Engineer: The target is a bacterial cysteine dioxygenase type I, and the binder is a 64-residue miniprotein.

Target sequence: MVAERLAPHLGAGDLLTERQCEGDPDRYRQHVLHAEEDGSFSIVALVWLPGQRTSIHDHVSWCVTGVHAGREHERRFELVPGSDAARLVRTGDFVNEQGEVCGFAPPGDIHRVWNAGPGKAVSLHIYGADITRLGSSVRRVYH

Starting design: QLSIEERFEQALINLALGLTSAYEYELIYLAADDDDGDDDGDGDYTVTPFDPSKVRLRRRPAPQ

Backbone model:
Amino acid sequence: MVAERLAPHLGAGDLLTERQCEGDPDRYRQHVLHAEEDGSFSIVALVWLPGQRTSIHDHVSWCVTGVHAGREHERRFELVPGSDAARLVRTGDFVNEQGEVCGFAPPGDIHRVWNAGPGKAVSLHIYGADITRLGSSVRRVYH
Amino acid sequence: QLSIEERFEQALINLALGLTSAYEYELIYLAADDDDGDDDGDGDYTVTPFDPSKVRLRRRPAPQ
């Protein structure tokens, strides 16, 4: 699977250039490293300075993530049927350490990700879509 | 034809070898996200479709 093919490359010193690991003090940064010609997948490096975080969101495609440097904190959510309307419920907190991989796909892919560590974090995100055409992997943002 | 997994692994190998496109892309977030009224809220929520106008794709020459 994609996750199994990704894992051996995480942490390798030659995988990414210095520029591809550059962060942005204003917001986490997304470097699109590859978009497959037929649109079947994209490879993105996300760079998180300490404290940077995403919205709570879900995705347009399957996703595989792997931590290349540092670590990521991830909070997962679900929509649970209620009497009047669905409710957003926190279902778990995880710390994704360097070298760890994770796969997910809609439905059930609602999460928020942030860098709670003291240094820069870099992760690889593989999406089952052409991010250069869509502009983002995010389908919806939860508030 | 190669599977998605095989093409993905080849793309990773090419990336590590510096055998990539002459250009790469960056997703530029154009507006500060307004995410922080409702940190970790169980229960009520609002949801909006992702607004693609908040992101711009920038092409850059690949590093050598």

How does the binder sit?

Analyst: Its helix rests F8 among target V2, L6, F41, I43 and I126. Its first strand pairs with target Q30 and V32, an acidic loop meets target R53, R75 and R112, and its second strand pairs with target L88, V141 and H143. Every structure and binding change here comes from a computer prediction, not a measurement.

Engineer: The first mutant combines L15E, E26V and D39N. Binder L15 touches target L33, E26 forms a salt bridge with target R29, and D39 has no steady partner. What's the predicted verdict?

Analyst: Unfavorable: weaker predicted binding. Binder E15 hydrogen-bonds to target Q20 and N39 reaches target R112 and H143, but V26 cannot keep the salt bridge. That loss, or a charge beside hydrophobic target L33, may outweigh the new bonds.

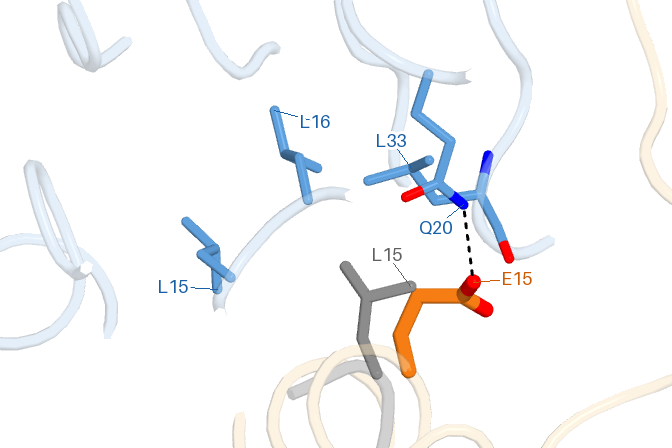
L15E near target L15, L16, Q20 and L33, with the old side chain gray, the new one orange and target residues blue. Each close-up shows one of several predicted models, with close polar atoms joined by dashes; some don't hold up in repeat predictions, and the text doesn't count them.

Engineer: Explain what E5D, F50M and R60K do together. Binder E5 touches target M1, V2 and R5, F50 touches target S136 and V138, and R60 lies near target R19 and R29.

Analyst: They leave predicted binding about unchanged, so the starting design stays. Binder D5 bonds to the backbone of target M1 and V2, M50 keeps target V138, and K60 bonds to target H31. Each preserves its charge or hydrophobic character, which may explain the tolerance.

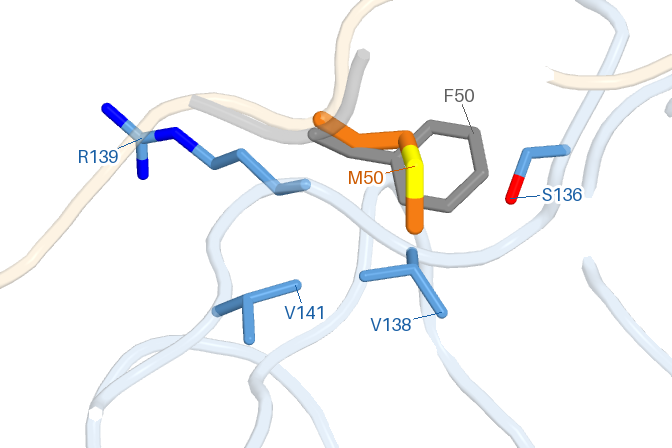
F50M beside target S136, V138, R139 and V141.

Engineer: Report the expected outcome of E6P. Binder E6 only grazes target R5.

Analyst: Binding is likely impaired relative to the start. Binder P6 has no steady contact, and neighboring E5 loses target V2 and R5. Proline lacks a backbone NH and probably distorts the helix.

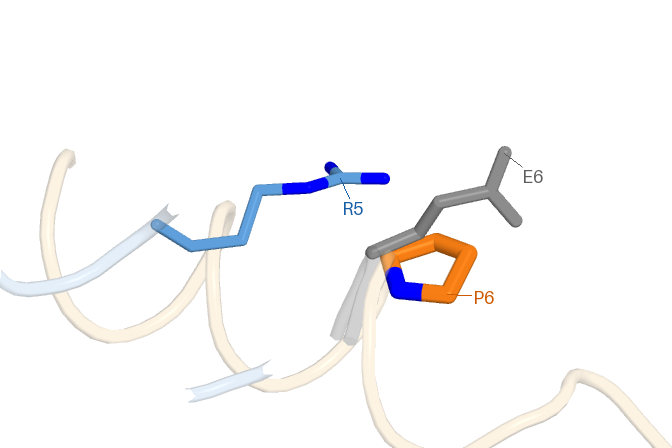
E6P near target R5.

Engineer: What's the verdict on Y29F? Binder Y29 lies against target R27.

Analyst: Favorable: stronger predicted binding, making this the best design so far. Binder F29 keeps target R27 and adds Y28. Without the hydroxyl, the ring may settle better there, although binder D35 and D36 each lose a salt bridge.

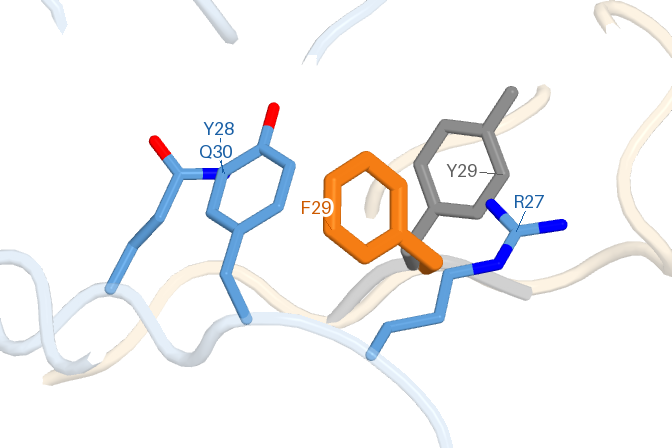
Y29F with target R27, Y28 and Q30.

Engineer: On that design, what do I4Q, G37W and V47F do? Binder I4 touches target S40, G37 brushes target R53 and R112, and V47 rests on target R140 and Y142.

Analyst: They sharply impair predicted binding. Binder Q4 meets target F41, W37's backbone bonds to target R53, F47 keeps the same partners, and D40 loses its bridge to target R112. A polar group against a ring, a stiffer loop or crowding at 47 could each be responsible.

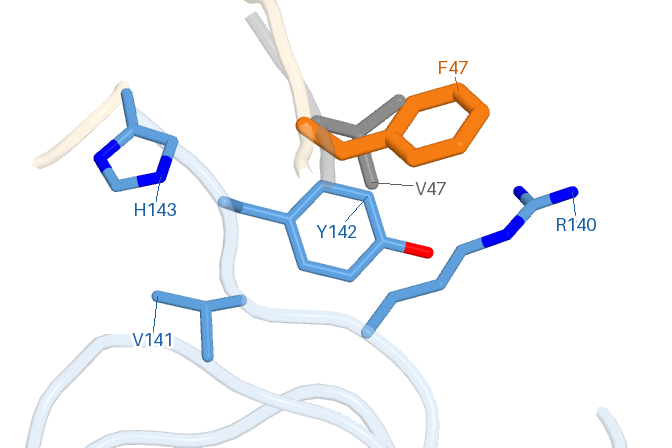
V47F against target R140, V141, Y142 and H143.

Engineer: What should we expect from P52N? Binder P52 has only slight contact with target L134.

Analyst: Likely weaker binding than the best design so far, even though N52 gains a hydrogen bond to the backbone of target L134. The contacts don't explain it; proline may hold this loop in shape.

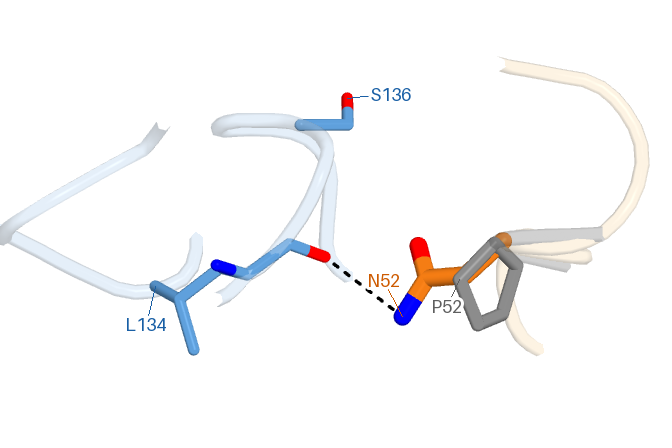
P52N near target L134 and S136.

Engineer: And the verdict on G41L? Binder G41 just skims target L88.

Analyst: Indifferent: no real predicted change, so it isn't kept. Binder L41 nestles against target I56, L88 and H143, but D40 loses its bridges to target R75 and R112. The gain and loss may cancel.

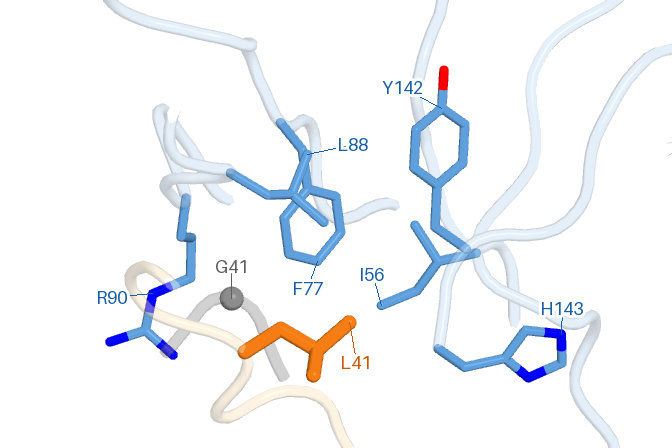
G41L among target I56, F77, L88, R90, Y142 and H143.

Engineer: Explain the effect of F8L. Binder F8 contacts target V2, R5, L6, F41, I43 and I126.

Analyst: Predicted binding stays about level, and F8 remains. Leucine gives up target R5 and L6 but holds the rest, while binder L12 reaches target I43. This pocket seems to accept a hydrophobic side chain without a ring.

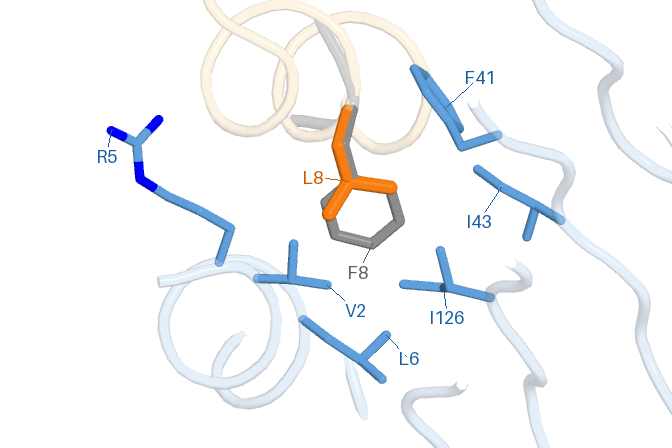
F8L among target V2, R5, L6, F41, I43 and I126.

Engineer: Report the expected outcome of I4L with D38A. Binder I4 touches target S40, and binder D38 hardly reaches target R53.

Analyst: Binding is likely improved, and both mutations enter the best design so far. Binder L4 lies against target F41 and W62, while A38 stays peripheral. Binder D35 and D42 gain bridges to target R53 and R90. Leucine plausibly suits those rings better than glutamine, though the loop change may contribute too.

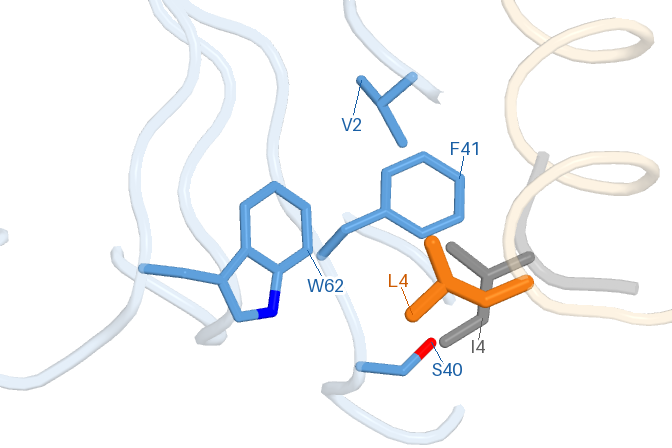
I4L with target V2, S40, F41 and W62.

Engineer: What's the verdict on E5R with E24V? Binder E5 touches target M1 and R5, and E24 now pairs with target R19.

Analyst: Strongly unfavorable: much weaker predicted binding. The mutant has no reliable placement, so its contacts can't be read. Chemically, it puts a positive charge near target R5 and removes an acid from target R19, and either could hurt.

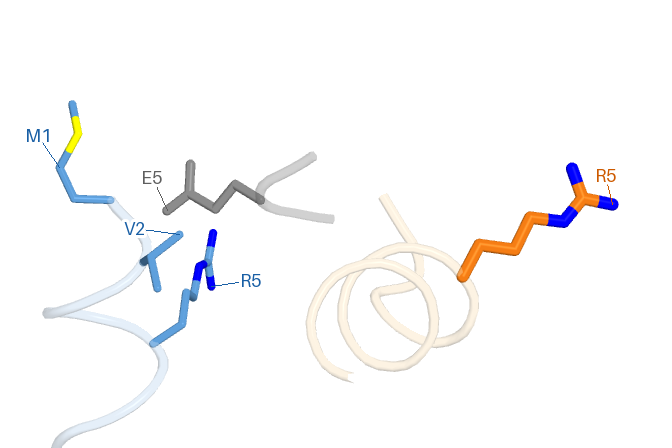
E5R near target M1, V2 and R5, with the mutant laid onto the earlier design's pose.

Engineer: What do E9A, A11I and A38M do? Binder E9 bridges to target R5, A11 touches target H34 and F41, and A38 grazes target R53 and R112.

Analyst: They impair predicted binding. Binder A9 still touches target R5 but without the salt bridge, I11 trades target F41 for I43, and M38 reaches target H143. The missing charge or the added bulk may be the cost.

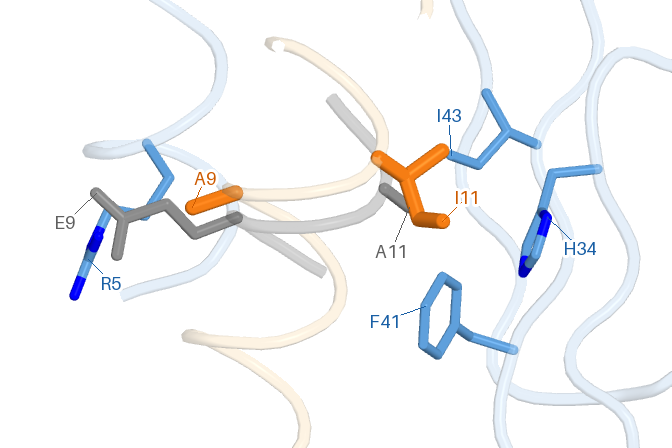
A11I and E9A with target R5, H34, F41 and I43.

Engineer: What's expected of E5I with R60L? Binder E5 sits by target M1 and R5. Binder R60 bridges to target E22, close to target R19 and R29.

Analyst: Binding likely falls far below the best design so far. Binder I5 touches target M1, V2 and R5, while L60 touches target R19 but loses the bridge. Both mutants lacking an acid at 5 fare badly and the aspartate mutant holds level, suggesting the charge matters, though none tests it alone.

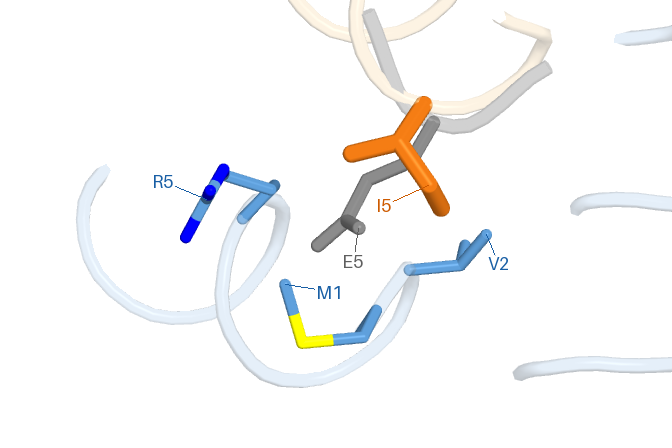
E5I beside target M1, V2 and R5.

Engineer: What's the verdict on L15I, L19R and A22P? Binder L15 touches target L15 and L33, while binder L19 and A22 have no steady partners.

Analyst: Favorable: stronger predicted binding, so all three join the best design so far. Binder I15 contacts target L33 and I43, and binder L12 picks up target L15. Binder R19 and P22 still have no steady contact. The hydrophobic fit may be better, or the loop mutations may help the fold; the credit can't be divided.

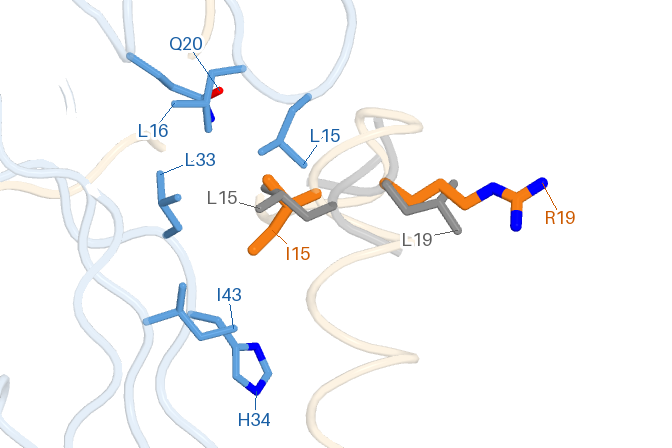
L15I and L19R with target L15, L16, Q20, L33, H34 and I43.

Engineer: Explain what F29W with R60K does. Binder F29 rests on target R27 and Y28, and R60 bridges to target E22.

Analyst: The pair impairs predicted binding. Binder W29 loses target Y28, and K60 swaps the bridge for hydrogen bonds to target H31 and the backbone of target R19. Lysine appears in an earlier neutral mutant, so the larger ring is a reasonable suspect, but not a proven one.

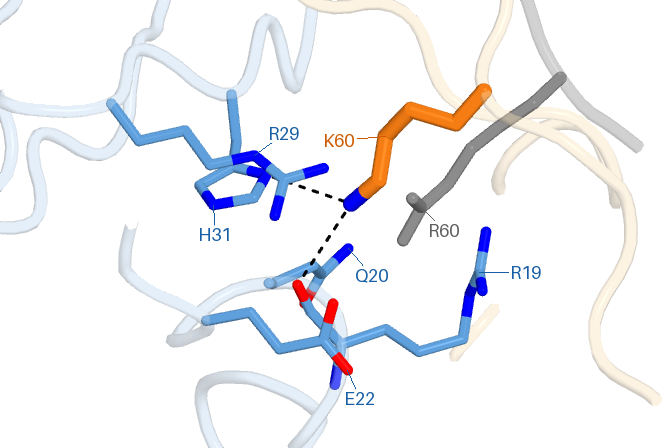
R60K among target R19, Q20, E22, R29 and H31.

Engineer: Report the expected outcome of R7Q, T48W and P52L. Binder R7 bridges to target E36 and D38, T48 bonds to target V141 and H143, and P52 skims target L134.

Analyst: Binding is likely much impaired, and no dependable arrangement of the complex emerges. Glutamine cannot form those salt bridges, tryptophan may crowd the strand pairing, and the loop again loses its proline. Any of these could contribute.

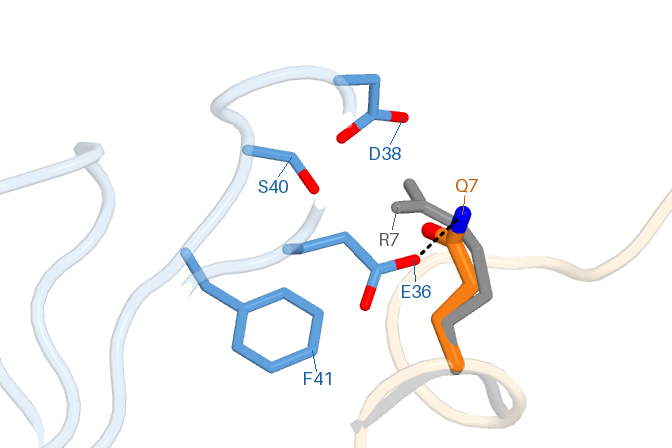
R7Q near target E36, D38, S40 and F41.

Engineer: What's the verdict on D35E? Binder D35 forms salt bridges with target R53 and R112.

Analyst: Indifferent: no real predicted change, so D35 stays. The longer glutamate only brushes those arginines, suggesting that these particular bridges aren't essential.

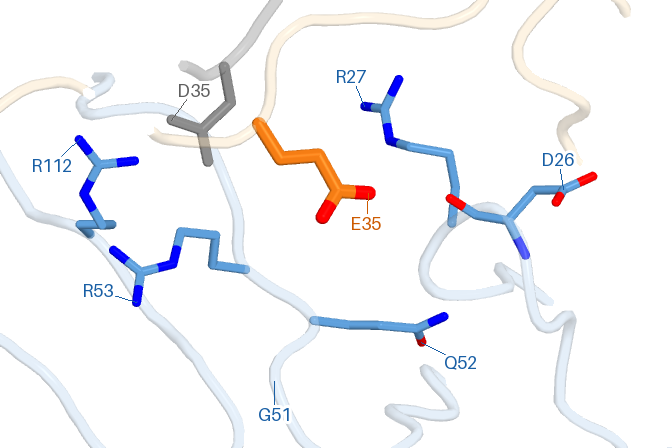
D35E near target D26, R27, G51, Q52, R53 and R112.

Engineer: Which design is best overall?

Analyst: The one carrying I4L, L15I, L19R, A22P, Y29F and D38A. Its predicted binding is far better than the start's, with a confidently modelled interface.

Final design: QLSLEERFEQALINIALGRTSPYEYELIFLAADDDDGADDGDGDYTVTPFDPSKVRLRRRPAPQ

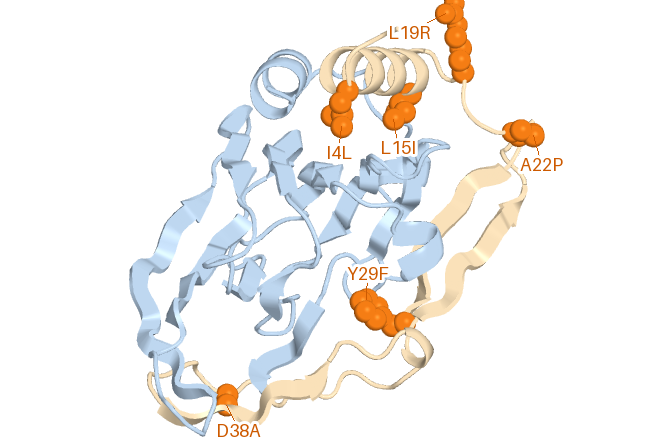
The whole final complex, with the target pale blue, the binder pale orange and side chains that differ from the start as orange spheres.

Engineer: So what does this target want from a binder?

Analyst: The predictions favor a hydrophobic helix face: leucine at binder position 4 against target F41 and W62, phenylalanine or leucine at 8, and isoleucine at 15 against target L33 and I43. They favor phenylalanine at binder 29, by target R27 and Y28, and both strands paired with the target's backbone.

Around that, they favor complementary charges: acids at binder 5 and 9 near target R5, at 24 and 26 facing target R19 and R29, and arginine at 7 facing target E36 and D38. The acidic loop suits the target's arginines, though individual bridges there seem dispensable. Much of this rests on combined mutations, so single positions remain uncertain.

They disfavor proline at binder 6 and replacing proline at 52 and, less certainly, polar residues at 4 or 15 and extra bulk at 11, 29, 47 or 48. A new contact alone is no assurance of better predicted binding.